User: The target is a type II toxin-antitoxin system VapC family toxin from Trichlorobacter.

Target sequence: MIVVLDASAAVGVTLMQPQAKPLISHLETASLVLTPDLFVSEVCNAFWKYRKANLLDREQAEQLLAMTLELPDRIESAADCYQEAFALAVRHQHPFYDTLYLVLARRHAATLLTIDKRLVALANSLEIQVAM

Starting nanobody, numbered sequentially: QVQLQESGGGLVQAGGSLKLSCTASGLTSSINAMGWFRQIARKKREFVASISLVLGITNYLDSVKGRFIISRDDAKNTLYLQMNSLKPEDTAVYYCAASKRLLRTRRPERYDYWGQGTQVTVSS

This is the structural model for those sequences.
């Protein structure tokens, strides 16, 4: 099974958040874990926010960041899919960043792994497989 | 830059027990999972057990589940495999392995560092 991993799920798994626990089995059984290059920026920003809020010290944030960035097997370039992602974002009046994940999932017939309820709802409306 | 040294192998009668140890040294801070694999002559290395060091998730080969227990002593950087109710088919060279990966640690190609192996022989 091929999966597309979004930043919310990845950070949630690494932080052992309760809402991410159901996704661990999907990650364990996946044959290939894909994500768009936006993933790197989103994960970095998430841990920067934790550091800024004093929820993690510098060493903890750097370690968890590195662990989270090792979860995907392949990072796919937005340059390869931005036209399809933009068209989808315009058609459904949805933020472009989220549609990058959806386009990648659709192109690979993959299951999207996310804990973001908004992204789950959009994936379902587009008949893209999503695990929660 | 990570070195792994196994110990605790040997000859044991069927039904007996052994405890394997694997001590990690070097730049171990990058290691997120460890595991045990075994190899019977001329066969591919077979997954035996793994543990995620951060998440504490353990995985076992179905045929050893309930008989083998993987564990770790963080203070000693040592991985253990307690092998109980040993059978002749458990005879193999057992390898300790370490991975920078956090999950999907049943596959040998996901491991970055390997020990030299320790022989376990189970006589009937």
């Amino acid at each position: 099974m091929i999966v597309v991993l979004d930043a919310s799920a990845a950070v949630g798994v690494t932080l052992m958040q309760p809402q991410a626990k159901p996704l661990i089995s999907h990650l364990e059984t996946a044959s290939l874990v894909l994500t768009p290059d936006l993933f790197v920026s989103e994960v970095c920003n998430a841990f920067w926010k934790y550091r800024k809020a004093n929820l993690l010290d510098r060493e903890q944030a750097e370690q968890l960041l590195a662990m989270t960035l090792e979860l995907p097997d392949r990072i796919e370039s937005a340059a390869d899919c931005y036209q399809e992602a933009f068209a989808l974002a315009v058609r459904h009046q949805h933020p472009f960043y989220d549609t990058l994940y959806l386009v990648l999932a659709r192109r690979h017939a993959a299951t999207l792994l996310t804990i973001d309820k908004r992204l789950v709802a959009l994936a379902n409306s587009l008949e893209i497989q999503v695990a929660m | 830059q990570v070195q792994l040294q196994e110990s605790g192998g040997g000859l044991v009668q069927a039904g007996g027990s052994l405890k394997l140890s694997c001590t990690a040294s070097g730049l171990t801070s990058s290691i997120n999972a460890m595991g045990w694999f075994r190899q019977i002559a001329r066969k591919k290395r077979e997954f035996v057990a793994s543990i995620s060091l951060v998440l504490g998730i353990t995985n076992y080969l179905d045929s050893v589940k309930g008989r083998f227990i993987i564990s770790r002593d963080d203070a000693k950087n040592t991985l253990y495999l307690q092998m109980n109710s040993l059978k002749p088919e458990d005879t193999a060279v057992y390898y300790c392995a370490a991975s920078k990966r956090l999950l999907r640690t049943r596959r040998p190609e996901r491991y970055d560092y390997w020990g030299q192996g320790t022989q376990v022989t189970v006589s009937s």

Expert: Every structure and outcome here is computed rather than measured, with each effect judged by comparing predicted interfaces.

User: What does R104→L do in the binder's CDR3?

Expert: Predicted binding is reduced. The arginine lies against target L27, E28, A30 and V33, forms a salt bridge with D73, and makes backbone hydrogen bonds involving E28 and L71. Leucine has no charged tip, and the variant cannot be placed reliably. The starting design remains the running best.

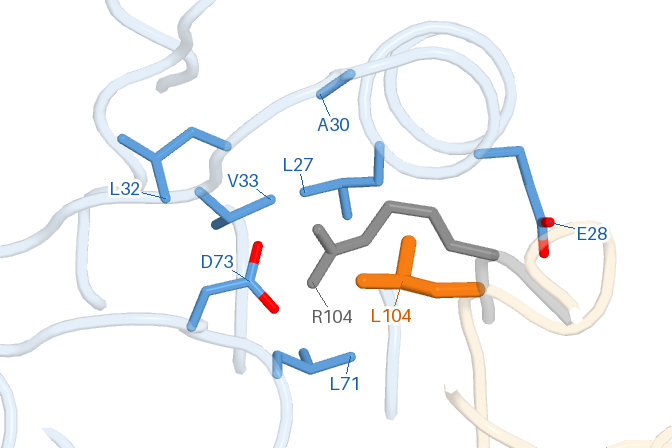
R104→L near target L27, E28, V33 and D73, with the old side chain gray, the new one orange and target residues blue. In every panel, a dashed line is a polar contact in that particular model; some don't hold up in repeat predictions, and the text doesn't count them.

User: What about N32→D in CDR1?

Expert: It comes out behind in the prediction. Binder N32 rests on target M67, while the aspartate variant has no dependable pose. A negative charge may be unwelcome beside that methionine and the target's acidic E70.

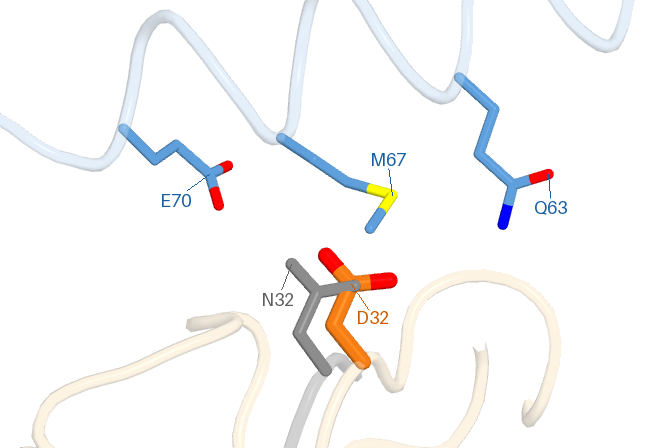
N32→D beside target Q63, M67 and E70.

User: And R101→K in CDR3?

Expert: This variant is predicted to bind more tightly and becomes the running best. Arginine only grazes target E70, P72 and D73, whereas lysine forms a salt bridge with E70. The charge is the same, so lysine's reach and shape probably suit that partner better. Elsewhere, binder I57 loses its contact with target I24.

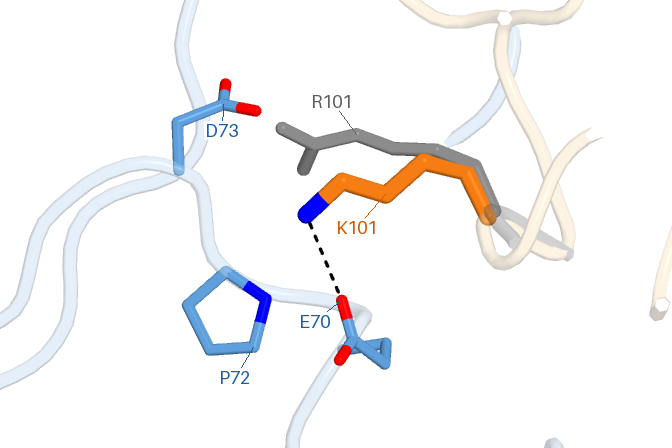
R101→K with target E70, P72 and D73.

User: With K101 carried forward, how does R104→Q fare?

Expert: Predicted binding falls sharply, and no trustworthy pose emerges. Glutamine can donate hydrogen bonds, but it is shorter than arginine and neutral, so it cannot replace the salt bridge to target D73. Polarity alone appears insufficient.

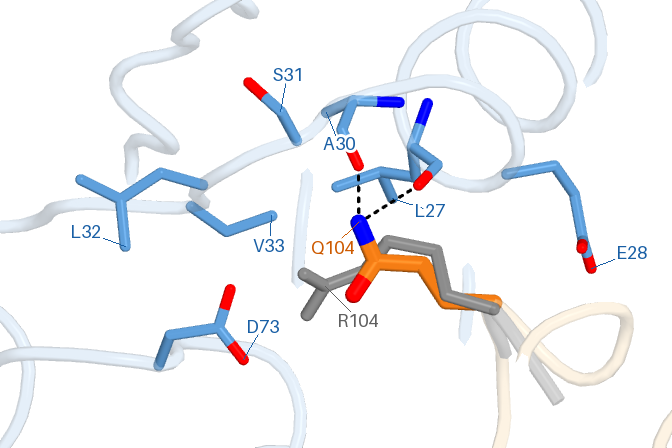
R104→Q among target L27, E28, A30, V33 and D73.

User: What happens with L55→E in CDR2?

Expert: It is predicted to bind much more weakly. Binder L55 sits against target M16, and the glutamate variant's placement is uncertain. A likely cost is bringing a charge that prefers water into a nonpolar contact.

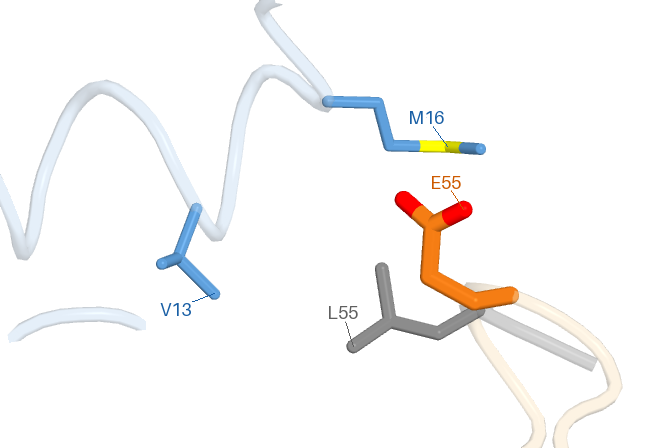
L55→E laid onto the earlier design's pose, near target V13 and M16.

User: How about N59→A, also in CDR2?

Expert: Predicted binding is reduced. Binder N59 hydrogen-bonds to target E28 and alanine lacks its amide group. That may explain the loss, though the variant is not positioned well enough to tell.

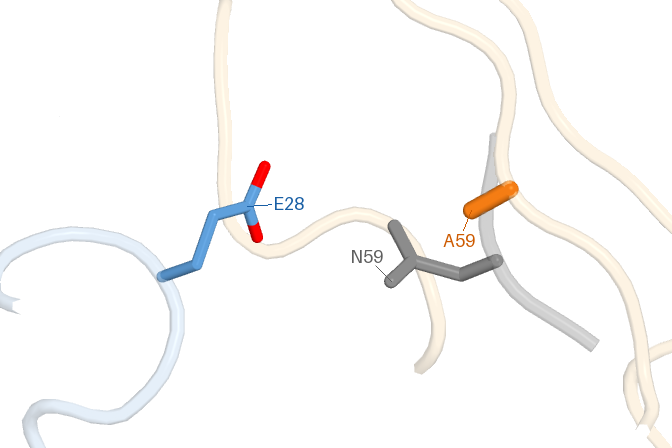
N59→A next to target E28.

User: What does T105→A do in CDR3?

Expert: It comes out far behind in the prediction, without a settled pose. Binder T105 only brushes target E28, so its contacts do not explain so large a drop. It might support the loop's shape next to binder R104.

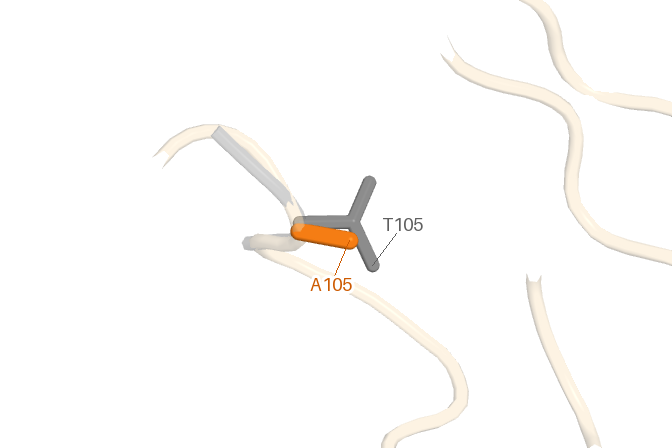
T105→A, with no target residue close enough to be drawn.

User: And V54→F in CDR2?

Expert: Predicted binding is essentially unchanged, so the running best keeps valine. Binder V54 touches target M67, and phenylalanine keeps that contact while also reaching T14, M16 and L64. There seems to be room for a ring here, but the wider contact brings no computed advantage.

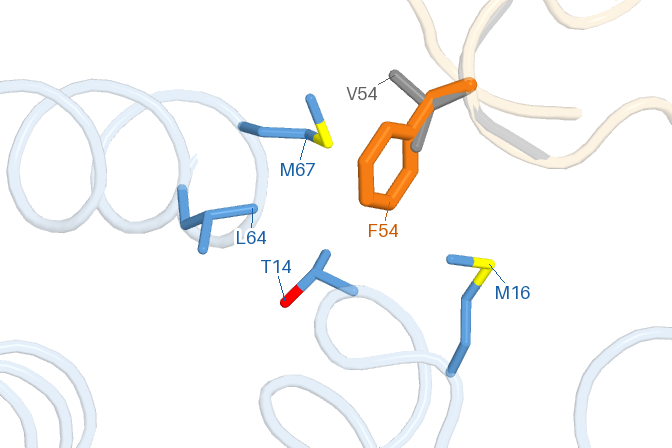
V54→F with target T14, M16, L64 and M67.

User: What comes of K101→G?

Expert: The design is predicted to bind more weakly. The salt bridge to target E70 disappears, and glycine makes no lasting contact with the target. Binder I57 regains its contact with target I24, which apparently does not compensate.

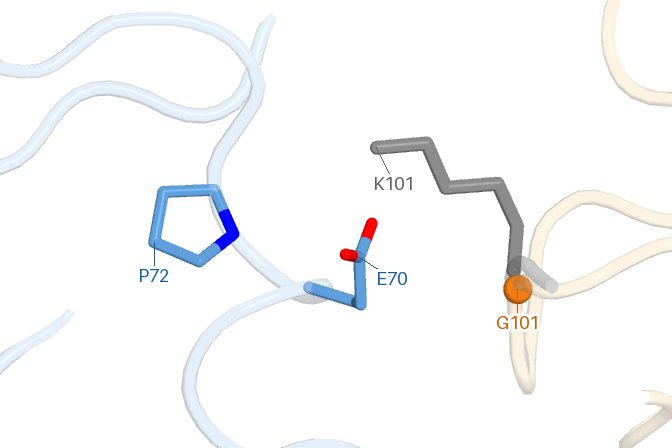
K101→G near target E70 and P72.

User: How does the round with R104→W go?

Expert: Predicted binding is greatly reduced. Tryptophan offers plenty of surface, yet the variant finds no convincing placement. Its rigid, neutral ring presumably cannot mimic an arginine that lies along target L27, E28, A30 and V33 while pairing with D73.

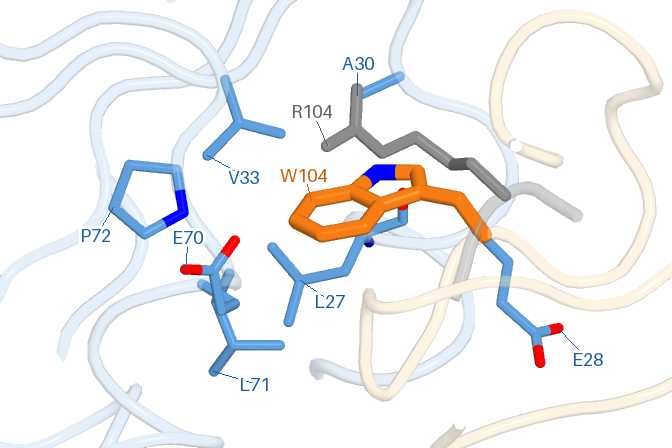
R104→W among target L27, E28, A30, V33 and L71.

User: What about R110→S in CDR3?

Expert: This lands far behind the running best in the prediction. Binder R110, like R104, forms a salt bridge with target D73. Serine is short and uncharged, and the pose becomes unreliable, suggesting that R104 alone is not enough at this acidic site.

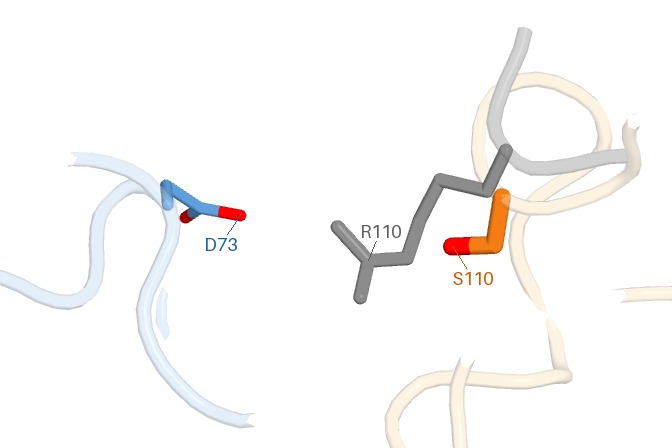
R110→S beside target D73.

User: And K101→W?

Expert: Much weaker binding is predicted, with no clear pose. Like glycine, tryptophan cannot form the salt bridge to target E70. Its larger penalty may reflect the added difficulty of fitting a bulky ring there.

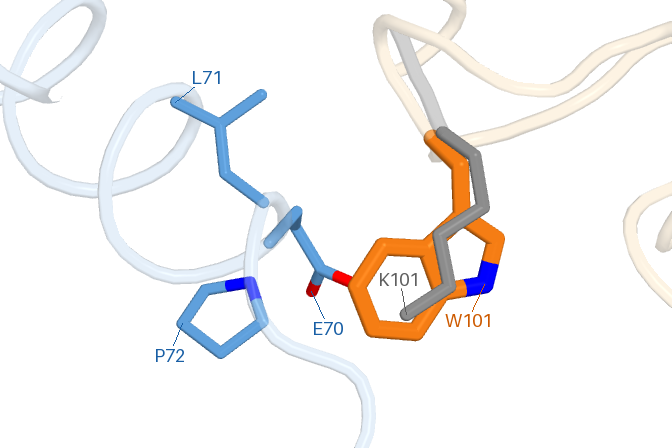
K101→W laid onto the earlier design's pose, near target E70, L71 and P72.

User: What does R104→N give?

Expert: Predicted binding drops steeply, and the binder's position is left in doubt. Asparagine lacks the charge to pair with target D73 and is probably too short to reproduce arginine's packing against L27 and V33.

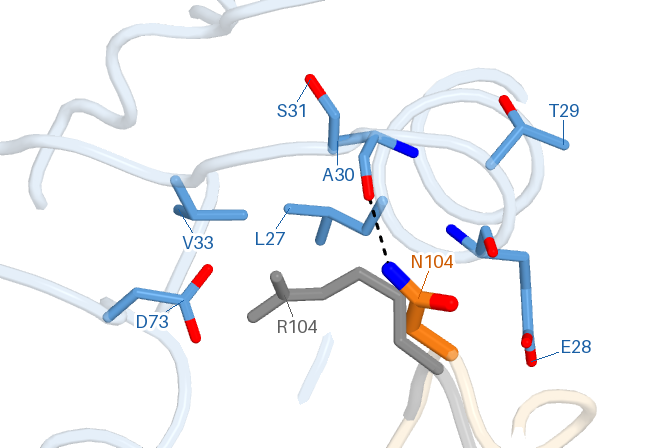
R104→N with target L27, E28, A30, V33 and D73.

User: How does R104→M compare with the running best?

Expert: It comes out far behind in the prediction, again without a reliable pose. Methionine resembles arginine's long, flexible stem but has no positive tip for target D73. Together with the other replacements, this suggests that the position needs both reach and charge.

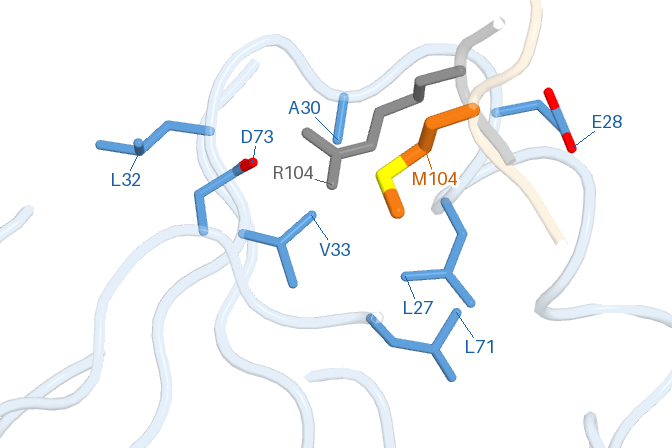
R104→M near target L27, E28, V33, L71 and D73.

User: What happens with L55→Q?

Expert: Predicted binding is reduced. Glutamine still touches target M16, and binder L103 gains a contact with target L71, so the contacts alone do not account for the decline. A nonpolar leucine may simply suit methionine better than a polar amide does.

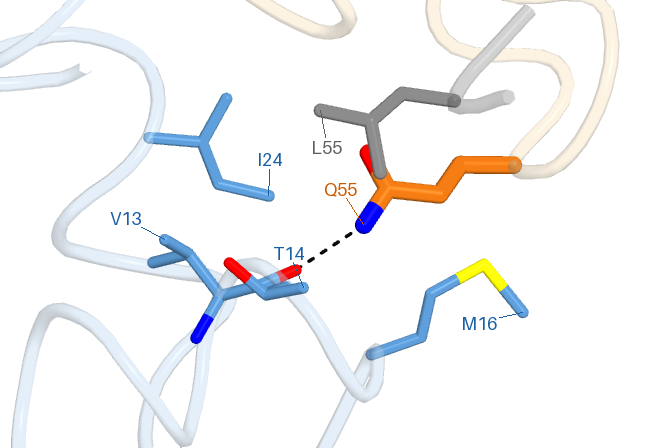
L55→Q beside target V13, T14, M16 and I24.

User: And L55→G?

Expert: This variant is predicted to bind more weakly, and its placement is unresolved. Glycine leaves no side chain to cover target M16. Across the edits here, removing the nonpolar side chain or making it polar seems costly, and making it acidic more so.

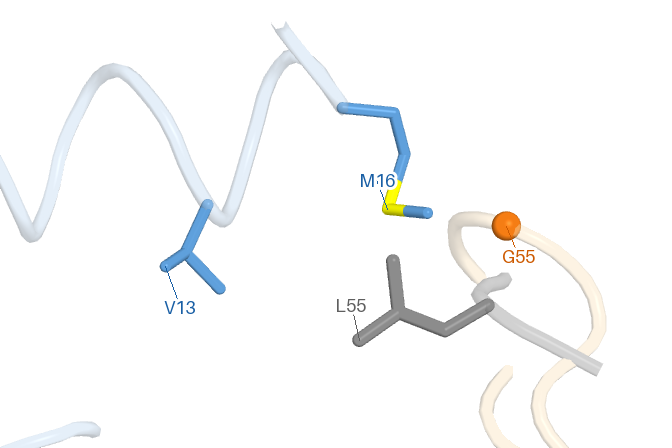
L55→G near target V13 and M16.

User: What does L102→P do in CDR3?

Expert: Predicted binding is greatly improved, making this the running best. Leucine contacts target M67 and L71, and proline keeps both while adding E70. Elsewhere, binder L55 now reaches target M67, and binder L103 meets target L71. Proline restricts the backbone, so it may hold CDR3 in a shape that fits this helix.

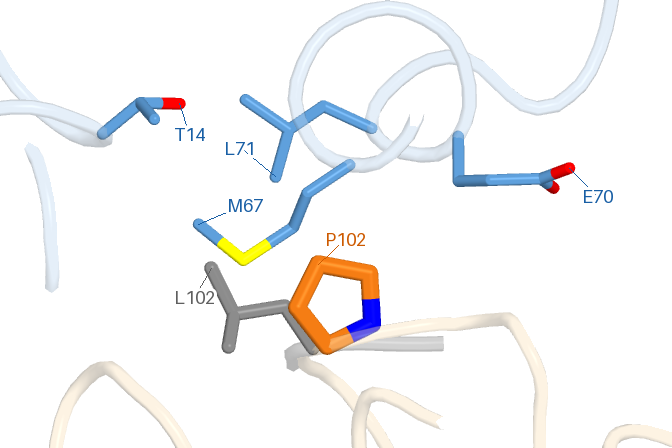
L102→P with target T14, M67, E70 and L71.

User: Which design is best overall?

Expert: The one carrying R101→K + L102→P. It is predicted to bind much more tightly than the starting nanobody, with moderate confidence in the modelled interface.

Its sequence: QVQLQESGGGLVQAGGSLKLSCTASGLTSSINAMGWFRQIARKKREFVASISLVLGITNYLDSVKGRFIISRDDAKNTLYLQMNSLKPEDTAVYYCAASKKPLRTRRPERYDYWGQGTQVTVSS

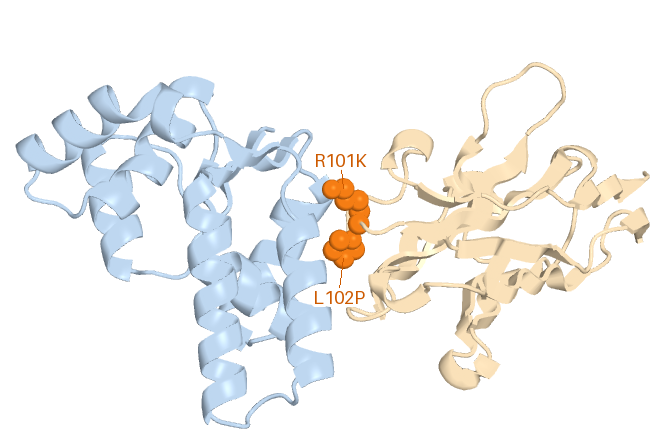
The whole final complex, with the target pale blue, the binder pale orange and the side chains from R101→K + L102→P as orange spheres.

User: What does this target want from a binder?

Expert: The predictions favor positive side chains in CDR3 facing the target's acidic residues: arginines at binder positions 104 and 110 for D73, and lysine at 101 for E70. Binder R104 also packs against target L27, E28 and V33, and no tested replacement matches it.

They also favor nonpolar packing alongside those charges. Proline at binder position 102 meets target M67, E70 and L71, binder L103 covers target L27, E28 and L71, and binder L55 lies against target V13, M16 and M67. Binder position 54 accepts valine or phenylalanine.

Binder N32, N59 and T105 are best kept, although the hydrogen bond from N59 is not evident in the final interface and the role of T105 is unexplained. In the binder, the predictions argue against acidic residues at 32 or 55, glutamine or glycine at 55, and neutral replacements at 101, 104 or 110.